# A minibinder against a bacterial four-helix bundle protein

The binder covers a long, mostly helical face of a bacterial four-helix bundle protein. This surface runs along the target's C-terminal helix, takes in parts of the neighbouring helices and a loop, and reaches the N-terminus. It mixes hydrophobic side chains with charged and polar ones.

Target sequence: MKEDMKERTFQFATRIVKLCRVLDDTPGAARTLAKQLLRSGTSIGANVEEGQGSQSKADFVSKYSIACKEARETHYWLRLLVASELMTESRLSELIDESNQLIAILTTIIKKTKEGMK

Starting binder, 91 residues: EKSFQEEIQEITQEAFQLVRYAFNSPDFKRFIKAKIALDRAEAASSSSSSSSSSSSSSSSASSAAEEFKEAKRAYMKSIEEYQEERRRRRQ

Predicted structure:
Amino acid sequence: MKEDMKERTFQFATRIVKLCRVLDDTPGAARTLAKQLLRSGTSIGANVEEGQGSQSKADFVSKYSIACKEARETHYWLRLLVASELMTESRLSELIDESNQLIAILTTIIKKTKEGMK
Amino acid sequence: EKSFQEEIQEITQEAFQLVRYAFNSPDFKRFIKAKIALDRAEAASSSSSSSSSSSSSSSSASSAAEEFKEAKRAYMKSIEEYQEERRRRRQ
Repeated sequence: MKEDMKERTFQFATRIVKLCRVLDDTPGAARTLAKQLLRSGTSIGANVEEGQGSQSKADFVSKYSIACKEARETHYWLRLLVASELMTESRLSELIDESNQLIAILTTIIKKTKEGMK
Repeated sequence: EKSFQEEIQEITQEAFQLVRYAFNSPDFKRFIKAKIALDRAEAASSSSSSSSSSSSSSSSASSAAEEFKEAKRAYMKSIEEYQEERRRRRQ
């Protein structure tokens, strides 16, 4: 079965939502960071969905670039949660790894799509 | 002649393949370990209340930063070599 960018980012978003529900039960910094994480983590897939509806390489690159920015922001929030000891590394390691993979995938897709625009 | 959608799908599959290779490599594992260590050292150095050791967190943070730079460079180099080899074989 071919991997599907929409499905992969949708599944990531569902995992982010579940994490944010847990963090929201803890007042203070954890709850505040959860709001930022929720926005950025769910925006990745939303922009991938919009990009896959594109009819031009320029629009596709624009949408995927936004998704990539959101993935980098998400990666940052996850690392911050671990570094600030609001979550353990073991609990977040899979999400951090997946966010890092999404950044790499999006970067590669954007680069290769731009090469095809010459 | 490939359609826009076919081209994007091929690029997407190539990206998945590259990332699978990269993220399973020893260079990547070293890079991620170094990043975690750097984040931890930087968090510890911002805590002024735990300063009883002469091998202070600032010295540890500097060492972690050096390891991170080397690990990142090695990882990025390995990715560039992988992509160049794949490109060469396609010619």

Nothing here has been measured: the structures and the binding outcomes are all predictions.

At the outset, binder helix 1 lies along this face, and helix 2 reaches the target's R79. Each variant makes several substitutions in the parent, the best design so far, so individual effects can only be inferred.

## Helix 1 and the edge of helix 2

The first variant changes E to P at position 7, I to E at 8, F to Y at 16 and F to L at 23, and predicted affinity falls sharply. No reliable complex emerges, so new contacts cannot be read. In the parent, binder E7 pairs with target K57 and binder I8 rests on target F60. Proline probably disturbs the helix, while glutamate brings charge to an aromatic surface.

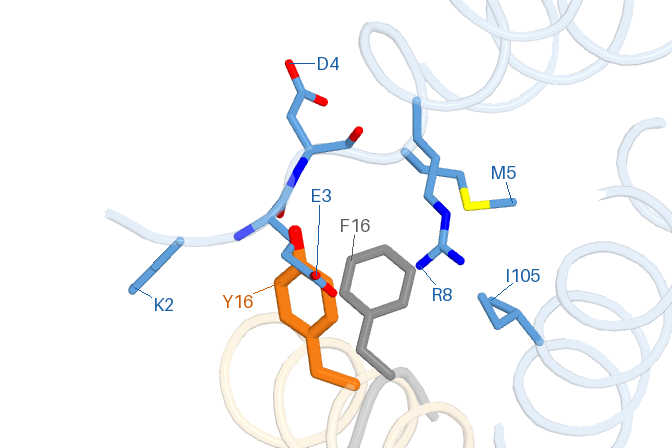
F to Y at position 16, overlaid on the parent's pose near target E3, M5 and I105, with the old side chain gray, the new one orange and target residues blue. In every panel, a dashed line is a polar contact in that particular model; the text counts only contacts that most of the models share.

With F to E at position 4, F to N at 16, I to K at 32 and I to K at 36, modelled binding is greatly weakened. Again the binder finds no dependable placement. Its F4 had covered target Q55 through K57 and F60, and its F16 target E3, M5 and I105, so losing both rings plausibly removes too much buried surface.

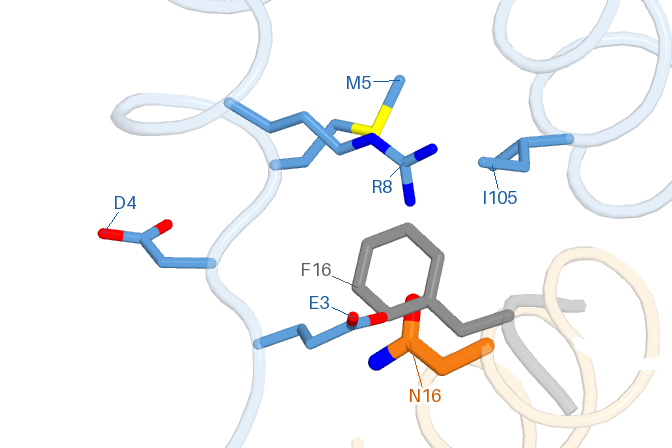
F to N at position 16, overlaid on the parent's pose near target E3, M5 and I105.

After L to F at position 18, F to Y at 28, E to K at 42 and Q to K at 83, predicted affinity improves. Binder F28 only grazed target D97 and N100, whereas the tyrosine hydroxyl can donate a hydrogen bond, and Y28 makes one to D97. This is the likeliest benefit: binder F18 only brushes target T108, binder K42 makes no lasting contact, and binder K83 sits near the like-charged target K111. The binder's D39 also loses its salt bridge to target R79, while its K35 moves away from that arginine. This variant becomes the parent.

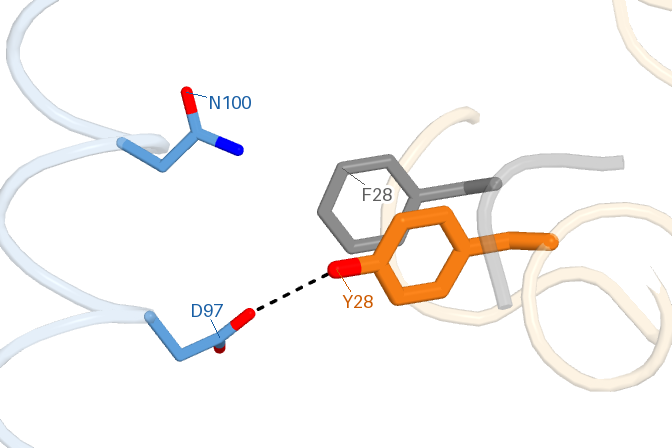
F to Y at position 28, beside target D97 and N100.

## Helix 1 along the hydrophobic strip

The variant with F to N at position 4, I to V at 11, F to L at 18 and Y to N at 28 is probably a weaker binder than the parent. Of the loop region, binder N4 touches only target K57, and binder V11 no longer reaches target T113. Binder N28, though polar, seems too short to keep the bond to target D97.

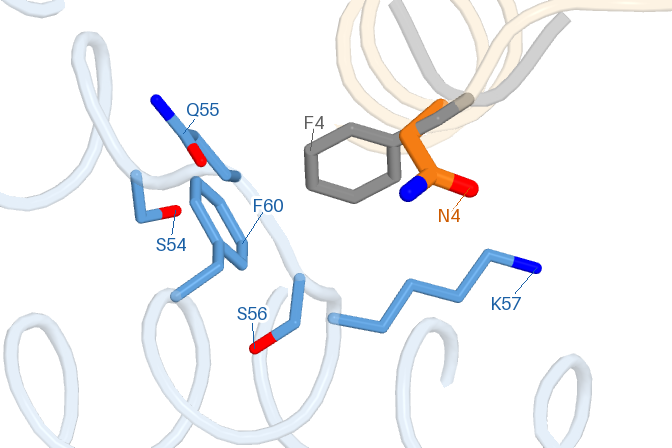
F to N at position 4, beside target S54 through K57 and F60.

As a result of E to D at position 7, I to Y at 11, A to L at 15 and V to L at 19, much predicted affinity is lost. Binder L15 adds contact with target I105, but binder Y11 leaves target I109 and binder L19 leaves target Q101 and A104. Binder positions 7 and 14 lose their salt bridges to the target's lysines. Larger side chains may be propping the helices apart, and new polar contacts elsewhere do not compensate.

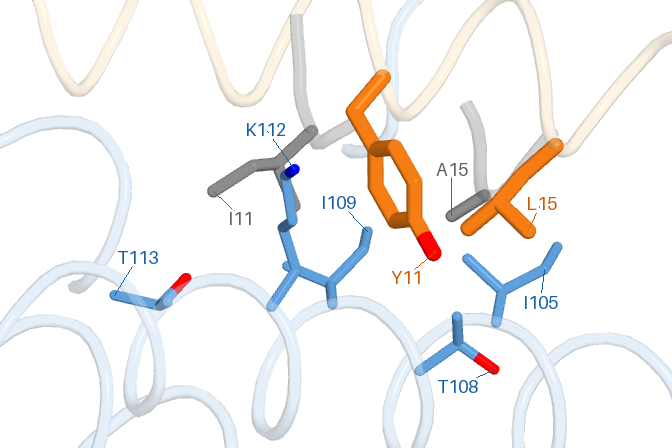
A to L at position 15 and I to Y at 11, facing target I105, T108, I109 and K112.

Introducing F to W at position 4, E to Q at 7, F to S at 16 and V to F at 19 weakens modelled binding. Binder W4 extends to target S54, but neutral Q7 cannot form the salt bridge to target K57. Binder S16 gives up target M5 and I105, and binder F19 trades target Q101 for T108. Wider coverage of the loop apparently cannot offset losses along the helix.

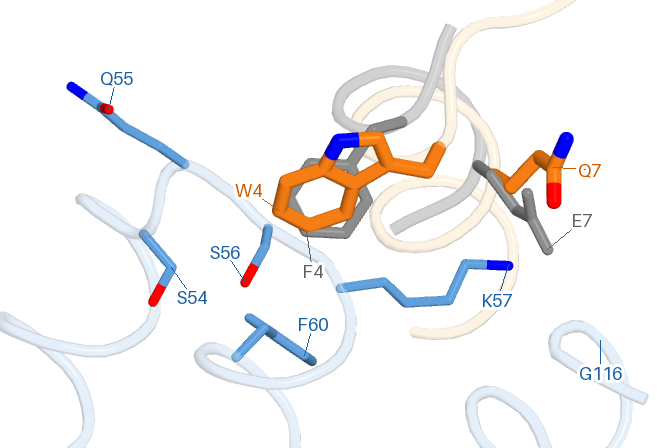
F to W at position 4 and E to Q at 7, near target S54, K57 and F60.

Predicted affinity is greatly reduced after V to F at position 19, F to K at 23, A to S at 74 and I to A at 79. The helix 3 positions, 74 and 79, stay off the target. Binder K23 keeps only target Q101, losing N100 and A104, where the flat ring lay. As in the other variant with F19, binder A15 parts from target I109, suggesting that the bulky ring displaces the helix.

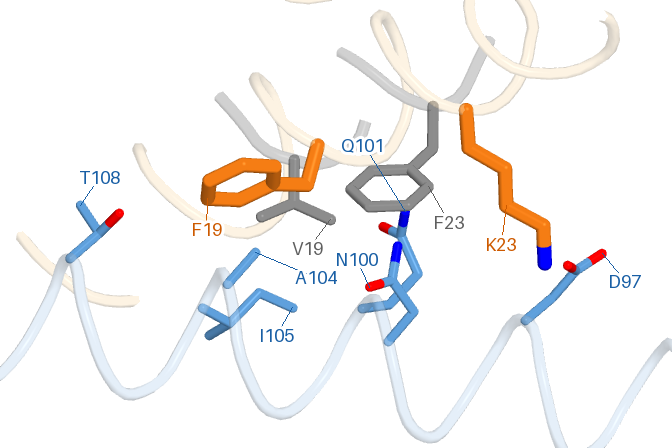
V to F at position 19 and F to K at 23, over target N100, Q101, A104 and I105.

A variant carrying F to L at position 4, A to F at 15, F to I at 23 and Y to F at 28 is probably a far weaker binder. It gives no trustworthy complex. Binder A15 sat snugly against target T108 and I109, probably leaving no room for a ring, and F28 lacks the hydroxyl that bonded to target D97.

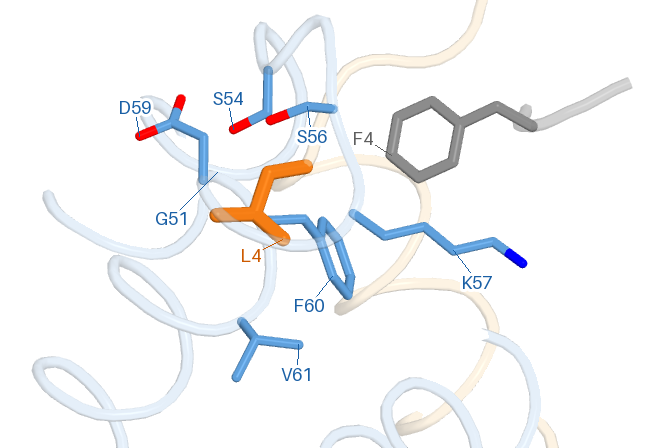
F to L at position 4, overlaid on the parent's pose near target S56, K57 and F60.

## Helix 2 and its flanking surface

With I to F at position 32, K to Q at 35, R to K at 40 and S to L at 45, predicted affinity is gained. Binder I32 had no stable partner, whereas F32 lies across target S93, I96 and D97, covering a hydrophobic spot. Neutral binder Q35 can rest on target R79 without charge repulsion, and binder D39 regains its salt bridge there. Binder K40 pairs with target E89, binder Y28 adds a hydrogen bond to target N100, and binder L45 stays clear. Helix 2 now seems to form a substantial second contact surface, and this variant becomes the parent.

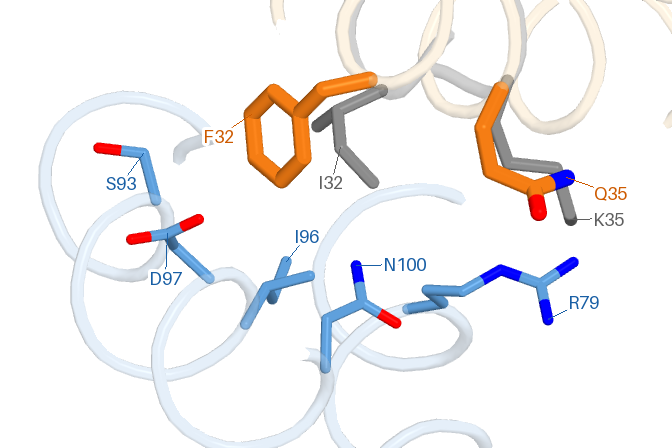
I to F at position 32 and K to Q at 35, with the old binder overlaid on the new pose beside target R79, S93, I96 and D97.

When I to Q at position 11, A to F at 15, D to Q at 39 and A to L at 43 are introduced, modelled binding is severely weakened. The complex cannot be placed with confidence. Crowding is a reasonable guess, since binder A15 and A43 both sat directly on the target, the latter on A83. Binder Q39 also lacks the charge that paired with target R79.

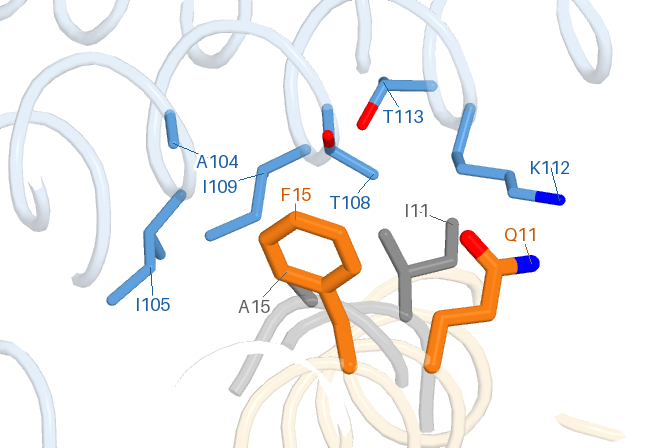
A to F at position 15 and I to Q at 11, by target I105, T108, I109 and K112.

## The target's N-terminus and the loop

After E to D at position 7, F to E at 16, V to T at 19 and I to V at 36, predicted affinity is reduced. Binder D7 still pairs with target K57, and binder V36 still touches target E89. Binder E16, however, abandons target M5 and I105 and puts a negative charge beside target E3, which loses its bonds to binder Q13 and R20. Repulsion is a plausible cause, and binder T19 also lets go of target A104.

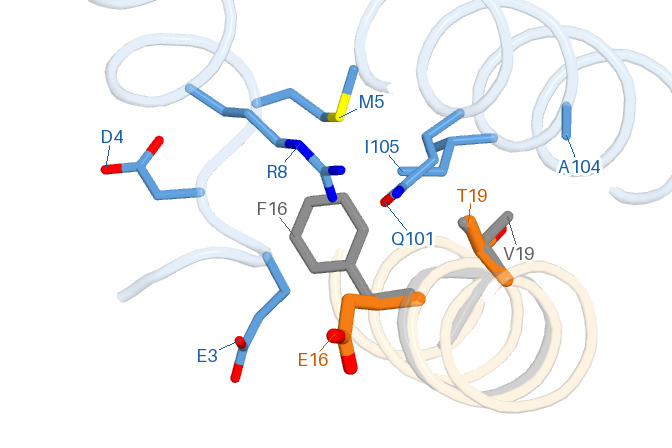
F to E at position 16 and V to T at 19, near target E3, M5, Q101 and I105.

Changing F to Q at position 4, I to A at 11, F to W at 16 and K to R at 40 probably gives about as good a binder as the parent, which is retained. Binder Q4 loses target F60 but hydrogen-bonds to the backbone of target K57, and binder A11 still touches target I109 and K112. Binder W16 keeps target M5 and exchanges I105 for R8, so another large ring seems acceptable. The salt bridges to target E3 and E89 disappear without an evident net cost.

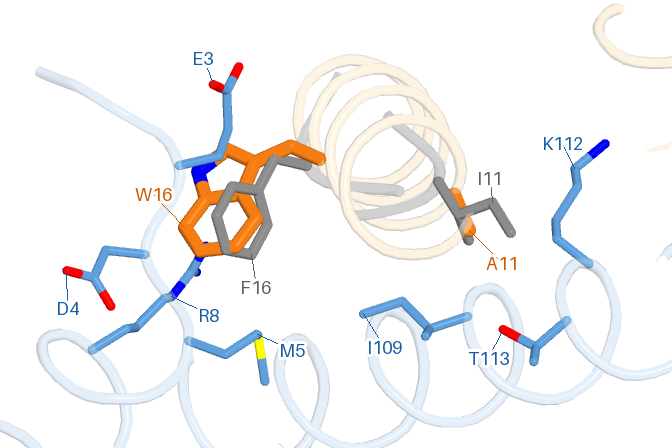
F to W at position 16 and I to A at 11, near target M5, R8, I109 and K112.

As a result of F to W at position 4, E to N at 7, I to M at 11 and E to D at 14, predicted affinity is neither gained nor lost, and the parent stays. Binder W4 still covers target K57 and F60, while binder M11 shifts from target I109 toward T113. The salt bridges to target K57 and K112 both vanish, suggesting that these pairs contribute modestly, as is common where water competes.

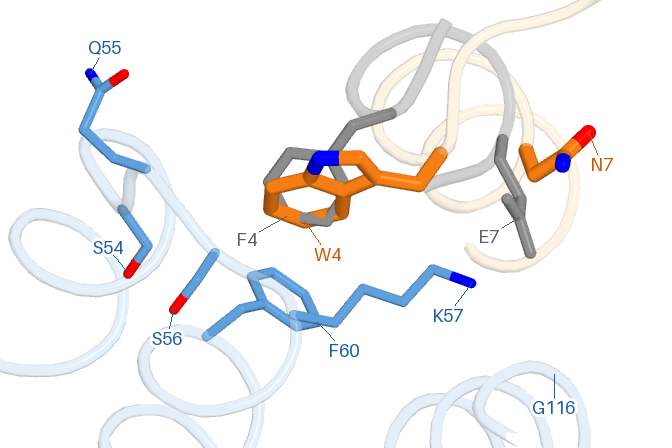
F to W at position 4 and E to N at 7, beside target S56, K57 and F60.

## Across both contact helices

Introducing I to T at position 11, V to I at 19, F to R at 32 and D to R at 39 greatly weakens modelled binding. Binder T11 and I19 keep their predecessors' partners. Binder R32 forms salt bridges to target E89 and D97 but uncovers I96, and the charge reversal at binder 39 ends the pairing with target R79. New ion pairs appear to be a poor exchange for this packing and charge match.

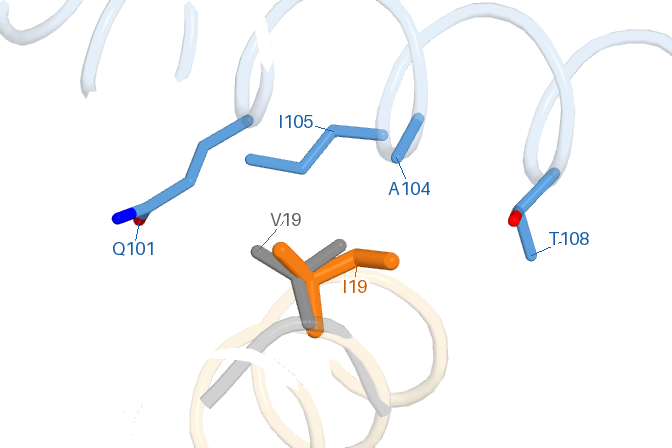
V to I at position 19, against target Q101, A104 and I105.

Predicted affinity drops steeply after F to I at position 16, F to L at 18, Y to F at 28 and Q to K at 35. Binder I16 misses target D4 and M5, while position 18 remains marginal. Binder F28 cannot hydrogen-bond to target D97 or N100, and binder K35 leaves target R79. Binder K40 also loses target E89, so both helices seem to loosen.

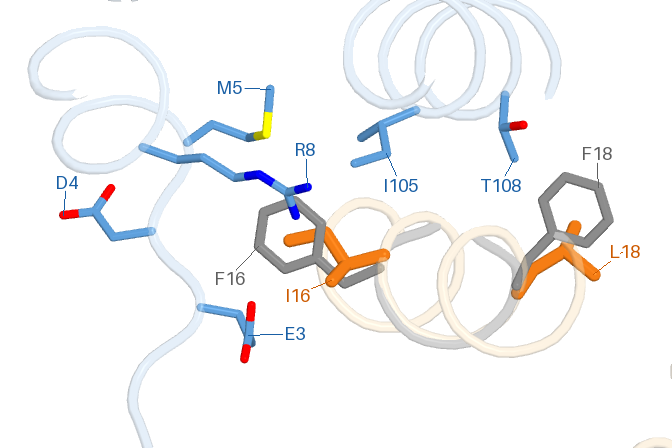
F to I at position 16 and F to L at 18, near target M5, I105 and T108.

The variant with Q to E at position 13, E to K at 14, F to I at 16 and Q to R at 35 is probably a much weaker binder than the parent. Binder E13 loses the hydrogen bond to the backbone of target E3, and binder K14 cannot pair with target K112. Binder R35 sets a positive charge against target R79. Binder I16 keeps target M5 this time, so mismatched charges may account for much of the loss.

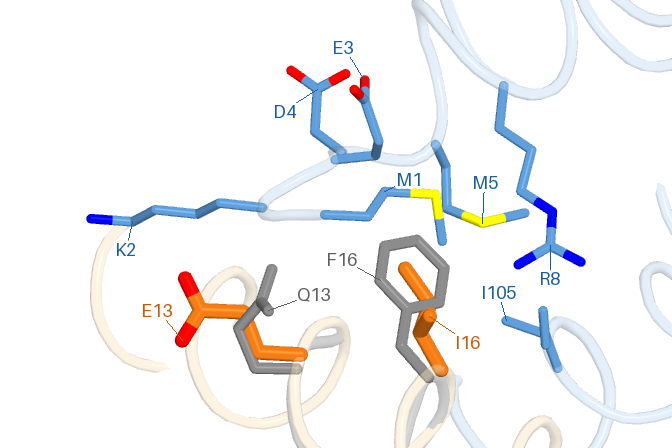
F to I at position 16 and Q to E at 13, near target K2, E3 and M5.

With Q to S at position 9, F to L at 31, A to K at 65 and S to E at 78, predicted affinity is lost. None of these positions holds a lasting target contact before or after, and the interface changes little. The contacts do not explain this result.

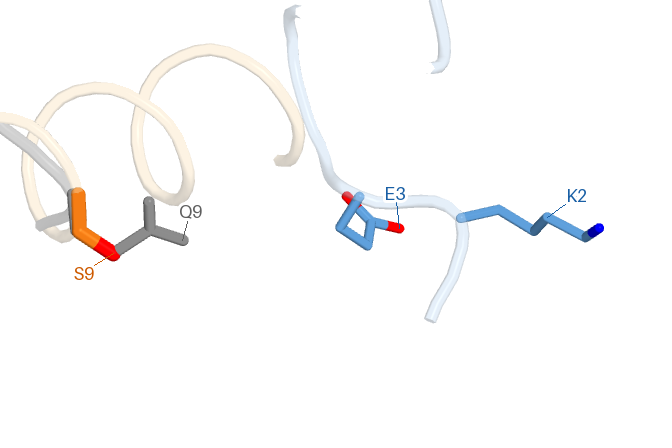
Q to S at position 9, with target K2 and E3.

When F to H at position 16, F to L at 18, F to G at 23 and Q to K at 35 are introduced, modelled binding weakens. Binder H16 keeps most of the old ring's partners, but binder G23 leaves target N100, Q101 and A104 uncovered, and glycine tends to destabilize helices. Binder K35 probably adds repulsion from target R79.

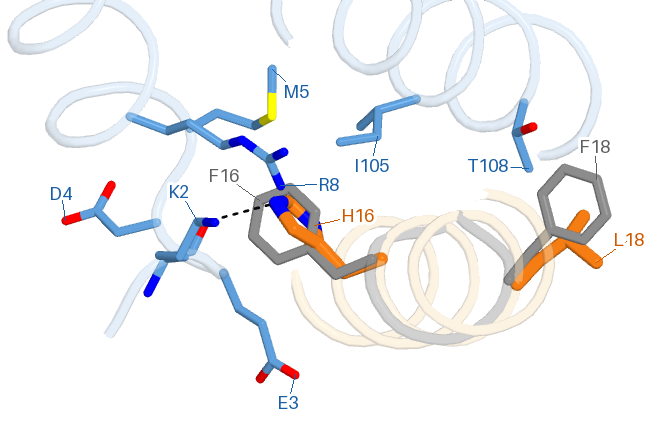
F to H at position 16 and F to L at 18, near target E3, M5, I105 and T108.

After F to L at position 16, D to Q at 27, F to M at 32 and I to F at 36, predicted affinity is much reduced. Binder L16 touches only target I105, and binder M32 merely skims target I96 and N100. Binder Q27 stays off the target, and binder F36 still meets target E89, although that residue's salt bridge to binder K40 is lost. Flexible aliphatic chains seem unable to replace the broad rings at 16 and 32.

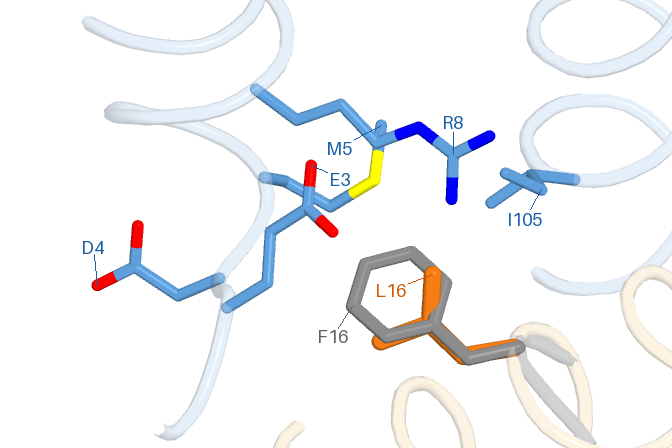
F to L at position 16, near target E3, M5 and I105.

## The whole interface

The best design combines the two accepted variants: F18, Y28, K42 and K83 from one, and F32, Q35, K40 and L45 from the other. It is predicted to bind far better than the starting design, in a confidently modelled complex.

Final sequence: EKSFQEEIQEITQEAFQFVRYAFNSPDYKRFFKAQIALDKAKAALSSSSSSSSSSSSSSSASSAAEEFKEAKRAYMKSIEEYKEERRRRRQ

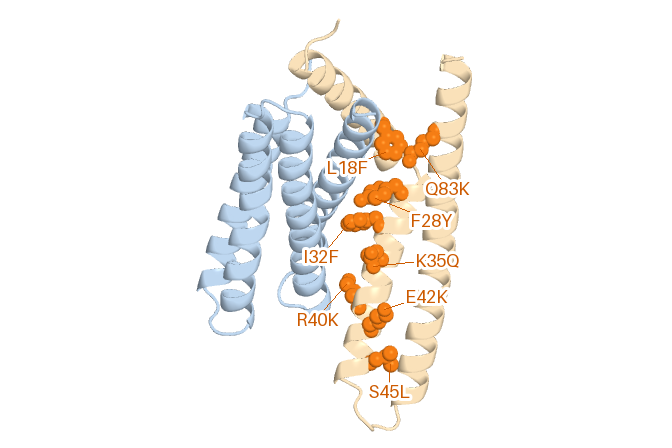
The final complex, with the target pale blue, the binder pale orange and side chains that differ from the start as orange spheres.

On helix 1, the predictions favor small side chains where the helices meet and rings where the surface opens out. That means binder A15 and V19 against the target strip around I105, a large aromatic at binder 16 over target M5, and binder F23 over target N100, Q101 and A104. Binder positions 4 and 11 are more forgiving, as are the salt bridges to target K57 and K112.

On helix 2, they favor binder Y28 hydrogen-bonding to target D97 and N100, and binder F32 covering target I96. Neutral Q35 and acidic D39 suit the target's R79, while binder K40 offers a useful but apparently dispensable pairing with target E89.

The predictions argue against bulk at binder 15 or 19, shrinking the rings at 16, 23 or 32, and removing the hydroxyl at 28. They also disfavor acid beside target E3 and positive charge beside target R79. Because substitutions always came in groups, these preferences describe combinations more securely than single residues.